Changing a nanobody against a PilT domain protein

The target is a PilT protein domain protein: MESYVFDTYAVLGYFLDEPSAETIAGILELAKNNQIRLYMSWINVGEVYYIIQRRYDRKIAIELVENIKAWPIELIKVSHEQVIVAGDIKAKYPMSLGDSYVAALTIQVRGVLLTADKEFQQLENRIIKIKWLRKHR

The starting nanobody, numbered sequentially along its chain: QVQLVESGGGLVQPGGSLRLSCAASRSIEDFNGMGWYRQAPGKERESVASHFKRGFIVYADSVKGRFTISRDNAKNTVYLQMNSLKPEDTAVYYCTTFDYRGDSFSWGQGTQVTVSS

Predicted structure:
């Protein structure tokens, strides 16, 4: 059974960016039918929350977070092991600390990261597998 | 560069109903979503209801169960069905668009809703 990891872009693409939304809807359906395992870090849920709050308002952001909690997705709290793995990645690769946590989770679940964030390209085929989402042009 | 025209406001007694319409000058499928905001005298504009493309709908707590937002893509129109109206719902109601490519908020002129006995 294959595991996928959503980052912030996967969720924003589903709700806001139509080019990737059908891909994400398909992944959610597979997870609902127990054909894949789907994971997301609470760090990325927090990022979705602040991006939506900043662009729209707090009420919309809260309701979106509640919507995500009802998805067939396991929302992962940050562990001590993830902190160390993320730190090792951050020390070696020029990327944000937040993205380092996404990579650490992807390693932990032996999954494929779904992202449109080019910052992860430096990790592809070295420490993680990536399924690239289309960005809005 | 979208024109939004709200209609359907008016004076109604408490417990009454109104349906607001927002006609857009271009396809509403061009936007992430559309929504209704309201502003009472002396207060800040507040979110009432928002409808995004993937069926993600958000209501203010004060209107849940009483108001229903809907859209008709073929008519480029968004509706707000307001039931069980209260004096606290008295405000100018504005239609707006949400665009994922920027923070482009387009607003109509608004329609007055007055709930008074």
């Amino acid at each position: 059974m294959e595991s996928y990891v959503f980052d912030t872009y996967a969720v924003l693409g589903y709700f806001l960016d139509e080019p990737s939304a059908e891909t994400i809807a398909g992944i959610l359906e597979l997870a609902k039918n127990n054909q894949i395992r789907l994971y997301m870090s609470w760090i990325n849920v927090g990022e979705v929350y602040y991006i939506i709050q900043r662009r729209y308002d707090r009420k919309i952001a809260i309701e979106l977070v509640e919507n995500i909690k009802a998805w067939p997705i396991e929302l992962i709290k940050v562990s001590h092991e993830q902190v160390i793995v993320a730190g090792d990645i951050k020390a070696k690769y020029p990327m944000s600390l937040g993205d380092s946590y996404v990579a650490a989770l992807t390693i932990q679940v032996r999954g494929v990261l779904l992202t449109a964030d080019k910052e992860f390209q430096q990790l592809e085929n070295r420490i993680i597998k990536i399924k690239w989402l289309r960005k809005h042009r | 560069q979208v024109q939004l025209v709200e209609s359907g406001g008016g004076l109604v007694q408490p417990g009454g109903s109104l349906r607001l319409s927002c006609a857009a000058s271009r396809s509403i499928e061009d936007f992430n979503g559309m929504g209704w905001y309201r502003q009472a005298p002396g207060k800040e504009r507040e979110s009432v209801a928002s409808h995004f493309k993937r069926g993600f709908i958000v209501y203010a707590d004060s209107v849940k169960g009483r108001f229903t937002i809907s859209r008709d893509n073929a008519k480029n129109t968004v509706y707000l069905q307001m039931n069980s109206l209260k004096p606290e719902d008295t405000a100018v109601y504005y239609c707006t668009t949400f665009d994922y490519r920027g923070d482009s908020f387009s607003w109509g002129q608004g329609t007055q809703v007055t709930v008074s006995s």

All structures and binding outcomes here come from a structure prediction model, and none has been measured in an experiment.

The first trial makes the change F56H in the nanobody's CDR2 loop, and predicted binding is weaker. The model cannot place either version reliably on the target, so no contacts explain the result. The starting design remains the baseline.

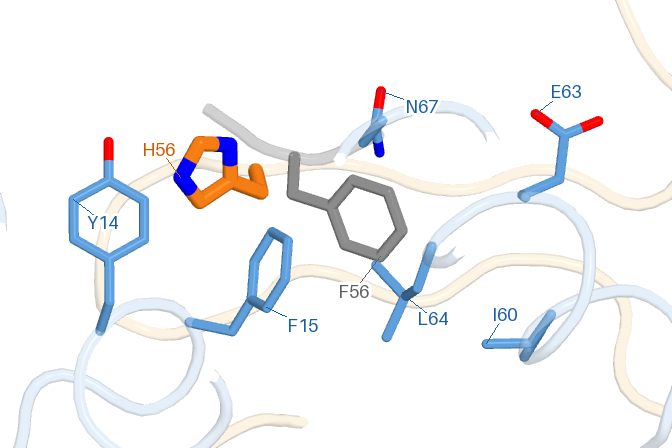
F56H near target F15, I60 and L64, with the old side chain in gray, the new one in orange and target residues in blue. These views use one predicted model apiece and draw its polar contacts as dashes; the text follows the consensus of the predictions, so the two can differ.

The second trial, F52L, also in CDR2, comes out behind in the prediction. Leucine keeps the position hydrophobic without a ring, but the pose is still too uncertain to interpret.

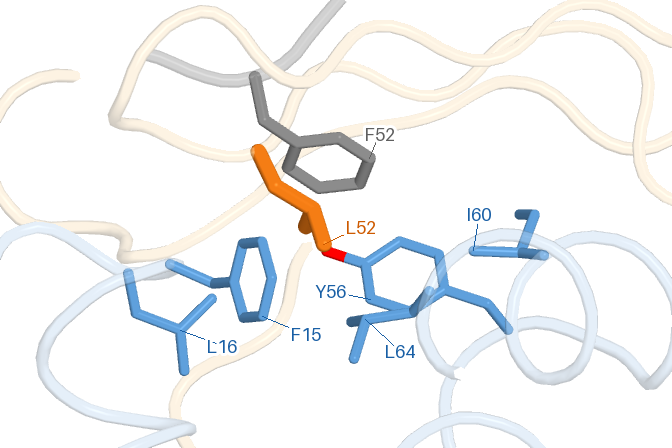
F52L with target F15, Y56 and I60.

Y100T, in CDR3, is predicted to boost binding greatly. The nanobody now settles into a defined pose, with the backbone of T100 hydrogen bonding to target R55. A backbone bond needs no particular side chain, so it does not explain why threonine helps. This design becomes the baseline.

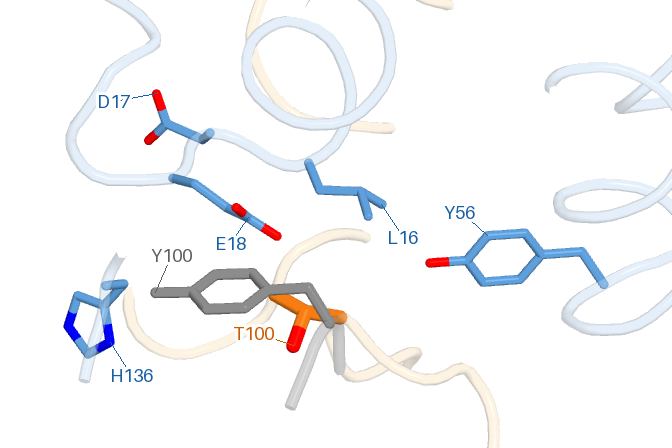
Y100T with target L16, E18 and Y56.

The next trial combines R54E in CDR2 with F98M and G102E in CDR3, and the modelled interface deteriorates sharply. The nanobody's R54 lies against target Y14 and A21 and forms salt bridges with D17 and E22. Glutamate keeps only the Y14 contact and brings a negative charge to an acidic patch, a likely cause, though the other changes may contribute. M98 still packs against target Y56 and adds a backbone bond to it, while E102 only grazes target R137.

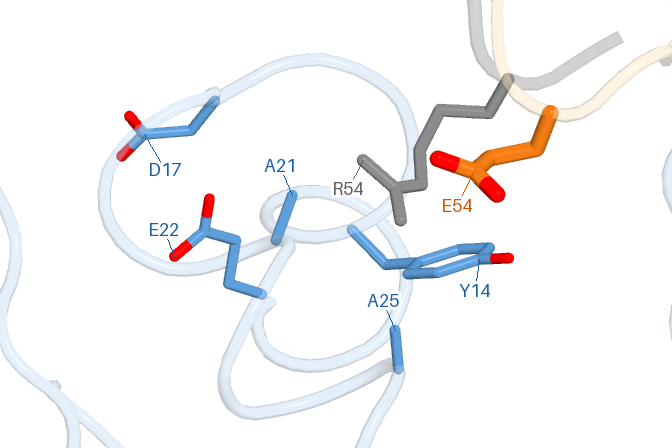
R54E with target Y14, D17 and E22.

With N32M in CDR1, V58Q in CDR2 and F98W, predicted binding is much weaker, and no reliable pose remains. In the baseline, N32 touches target L16 and hydrogen bonds to Y56, V58 rests on target K59, I60 and E63, and F98 meets target Y56. Any of these contacts could be the sensitive one.

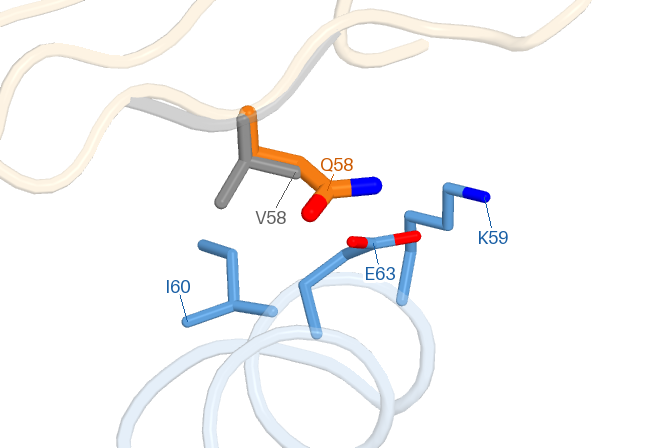
V58Q laid onto the baseline pose, with target K59, I60 and E63.

R54F on its own comes out far behind in the prediction. The ring packs against target Y14 and F15, but the salt bridges to D17 and E22 are gone. Hydrophobic contact seems a poor substitute for positive charge here.

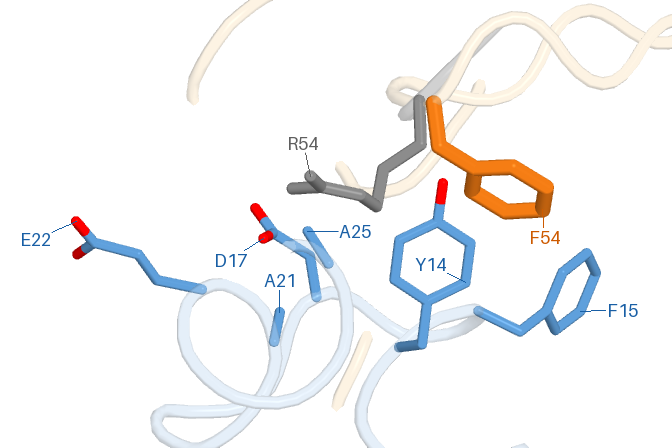
R54F with target Y14, F15, D17 and E22.

Together, F52L, F56Y and T100E are predicted to diminish binding greatly, leaving the pose uncertain. The baseline's F52 packs against target F15, Y56 and I60, and its F56 against target F15, E63 and L64, so both rings cover a largely hydrophobic helical surface. Disturbing that pair may be costly, although the glutamate at 100 could share the blame.

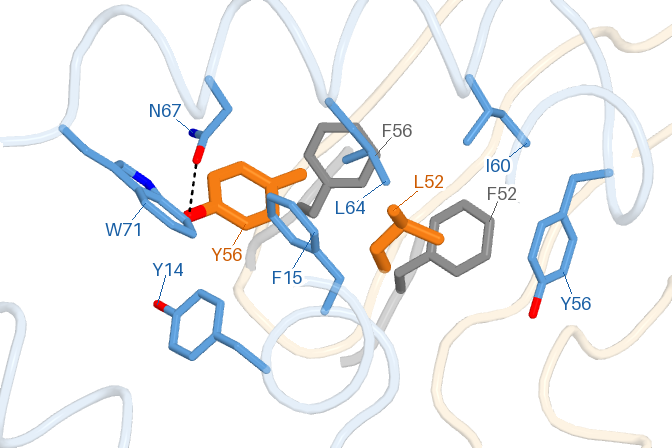
F56Y and F52L with target F15, Y56, I60 and L64.

R54E is then tried alone, and predicted binding is far weaker. The model no longer finds a dependable pose. Charge reversal is thus damaging by itself, probably because target D17 and E22 repel glutamate where they attract arginine.

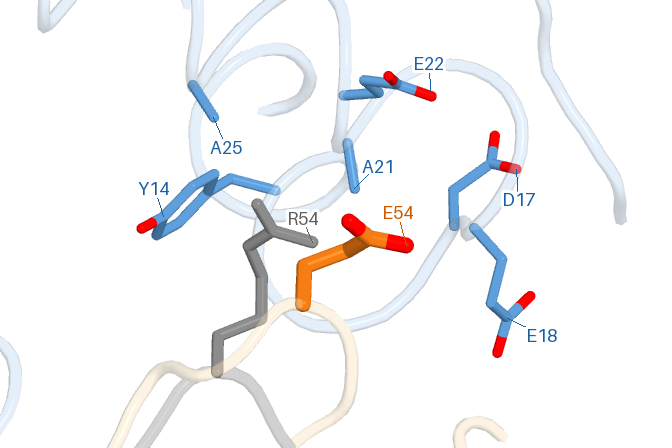
R54E with target D17, A21 and E22.

Under F52Y, F56A and the CDR3 change R101I, the modelled interface deteriorates badly, again with no settled pose. Alanine removes a ring from target F15 and L64, and tyrosine adds a polar hydroxyl near the same patch. The baseline's R101 only brushes target R55, which makes the CDR2 changes the likelier culprits.

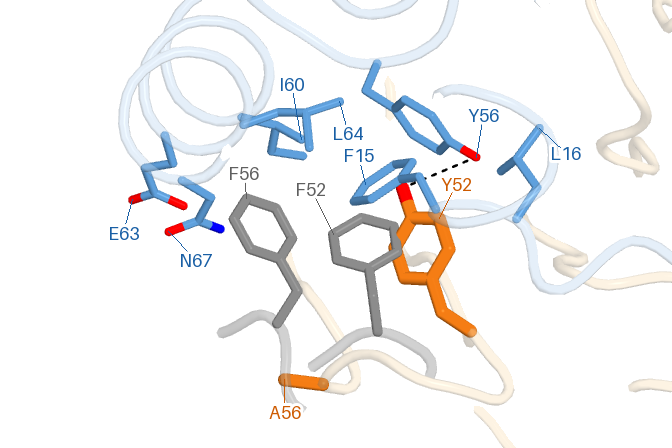
F52Y and F56A with target F15, I60 and L64.

A trial in CDR3, with D99N, T100D and R101Y, comes out behind in the prediction. D100 keeps the backbone bond to target R55 and touches L16, while Y101 packs and hydrogen bonds with target H136. However, hydrogen bonds to target Y56 disappear from both position 99 and N32, which may outweigh those gains.

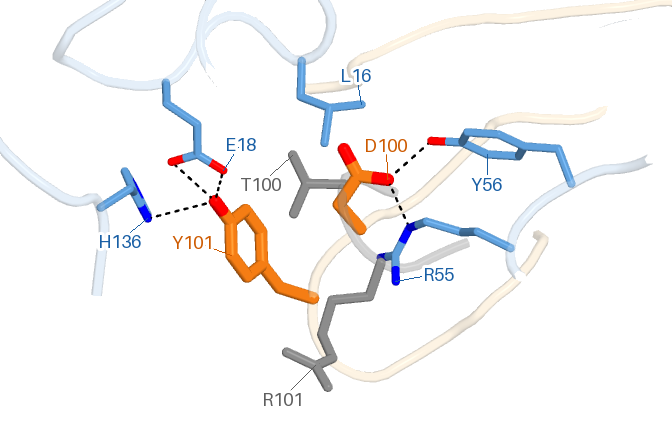
T100D and R101Y with target L16, R55, Y56 and H136.

Predicted binding is weaker with F56Y, its CDR2 neighbor Y59F, and G102S. The new tyrosine reaches target N67 and bonds to the backbone of target E63 and L64. F59 remains at the margin, and S102 has no steady contact. Meanwhile the nanobody's N32, D99 and T100 lose their hydrogen bonds to target Y56 and R55, so the new contacts may come at the expense of the other loops.

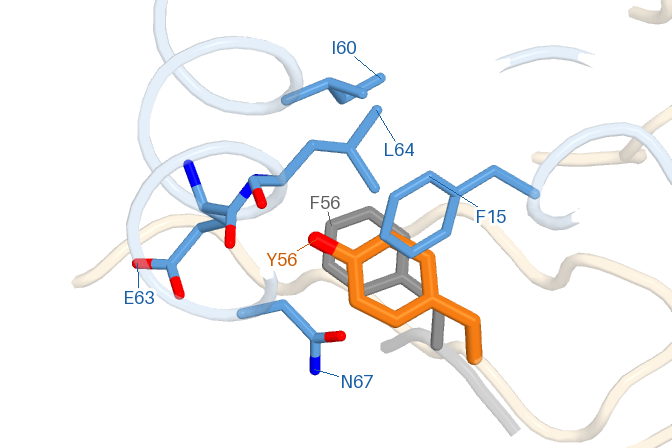
F56Y with target F15, E63, L64 and N67.

The single change F52Q falls far behind in the prediction, and the pose becomes unreliable. A polar amide is presumably a poor replacement for a ring lying on target F15, Y56 and I60.

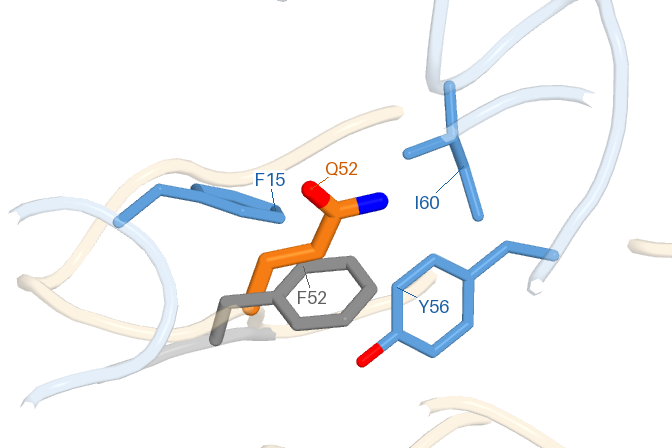
F52Q laid onto the baseline pose, with target F15, Y56 and I60.

With F98M, T100F and R101W in CDR3, the modelled interface improves greatly. Where threonine offered just a backbone bond, F100 packs against target L16, I51, R55 and Y56, and its backbone bonds to R55 and Y56. W101 trades arginine's glancing contact for packing on target E18 and H136 and a hydrogen bond to E18. M98 keeps its predecessor's packing on target Y56 and adds a backbone bond.

Nearby, the backbones of the nanobody's D99 and G102 now bond to target R55, and its N32 switches from target Y56 to the backbone of L16. The rings plausibly fill space that was left empty, but no change is tested separately. All three carry forward into the new baseline.

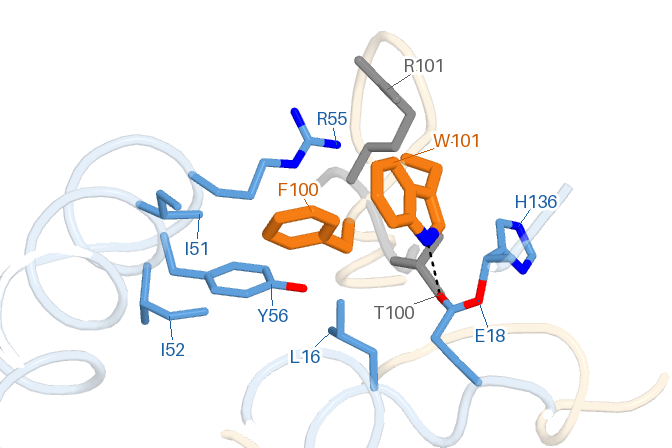
T100F and R101W with target L16, E18, I51, R55, Y56 and H136.

F52N, W101Y and G102Q together are predicted to diminish binding sharply. N52 bonds to the backbone of target F15 but gives up the ring's packing. Y101 holds on to target E18 and loses H136, while Q102 keeps the backbone bond to target R55. The lost packing at either 52 or 101 could account for the drop.

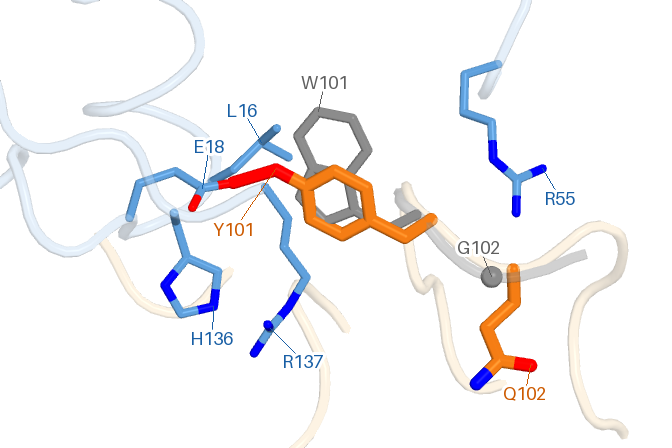
W101Y and G102Q with target E18, R55 and H136.

F56W gives weaker predicted binding. Tryptophan still covers target F15 and L64 but exchanges E63 for I60, and the nanobody's K53 loses its salt bridge to target D17. The larger ring may nudge CDR2 out of position.

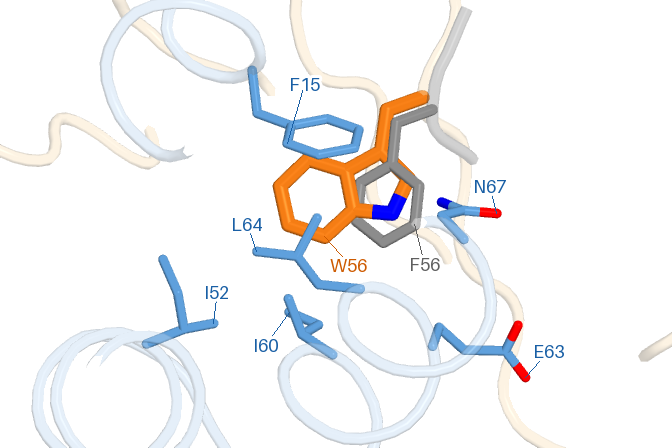
F56W with target F15, I60, E63 and L64.

The combination of F52K, F56Y and M98V comes out far behind in the prediction, with no trustworthy pose. Lysine puts a charge on the hydrophobic patch around target F15, and valine shortens a side chain that rests on target Y56. Their separate effects cannot be told apart.

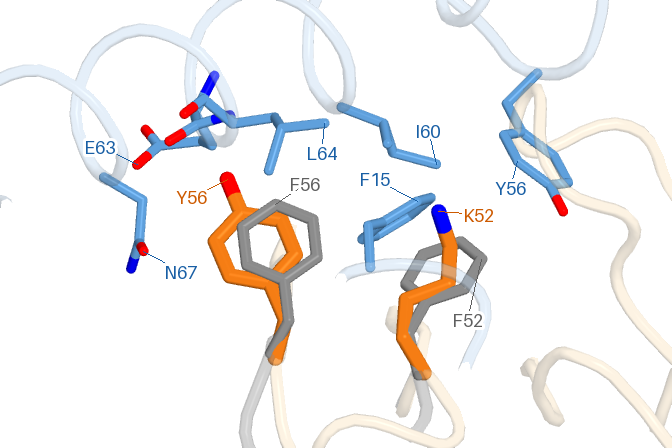
F56Y and F52K laid onto the baseline pose, with target F15, Y56 and I60.

When F56Y is made alone, the modelled interface deteriorates. Tyrosine keeps the packing on target F15, E63 and L64, adds N67, and hydrogen bonds to the backbone of target I60, E63 and L64. These extra contacts do not explain the loss, though burying a hydroxyl may cost more than its bonds repay.

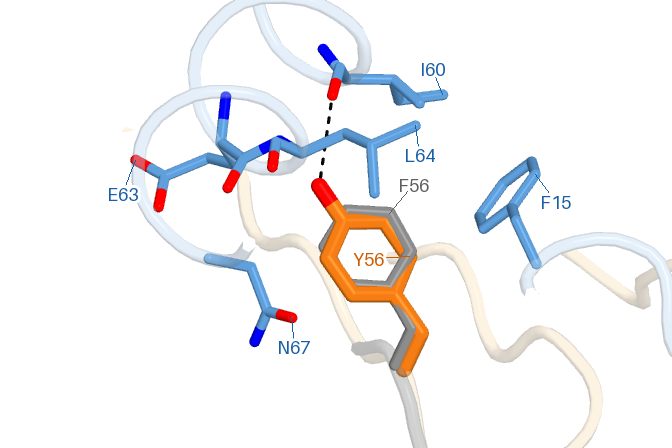
F56Y with target F15, I60, E63, L64 and N67.

The best design differs from the start by F98M, Y100F and R101W. It has a confidently modelled interface and far stronger predicted binding: QVQLVESGGGLVQPGGSLRLSCAASRSIEDFNGMGWYRQAPGKERESVASHFKRGFIVYADSVKGRFTISRDNAKNTVYLQMNSLKPEDTAVYYCTTMDFWGDSFSWGQGTQVTVSS

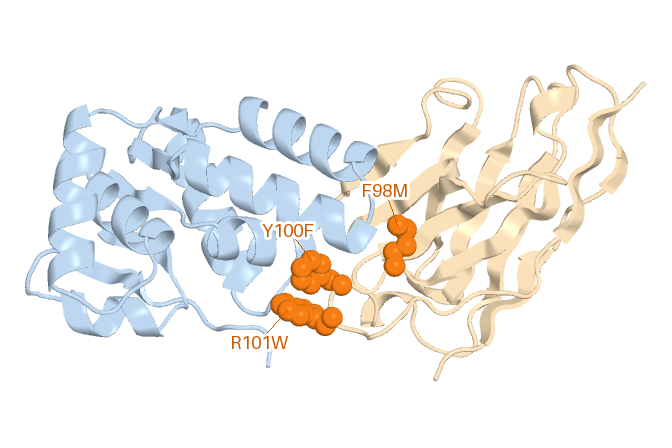
The final complex, with the target in pale blue, the nanobody in pale orange and the changed side chains as orange spheres.

For this target, the predictions favor phenylalanine at nanobody positions 52 and 56, covering the hydrophobic surface around target F15, I60 and L64. They also favor positive charge beside the acidic patch, with the nanobody's R54 pairing with target D17 and E22 and its K53 with D17. Around these, the nanobody's N32 holds target L16, and its V58 and framework D61 meet target K59.

In CDR3, the favored set is M98, F100 and W101, with large hydrophobic side chains reaching target L16, I51, Y56 and H136 while the loop's backbone bonds to target R55 and Y56. The predictions argue against an acidic or hydrophobic residue at nanobody position 54, a polar one at 52, and histidine, tyrosine or tryptophan at 56, even when the replacement makes new contacts.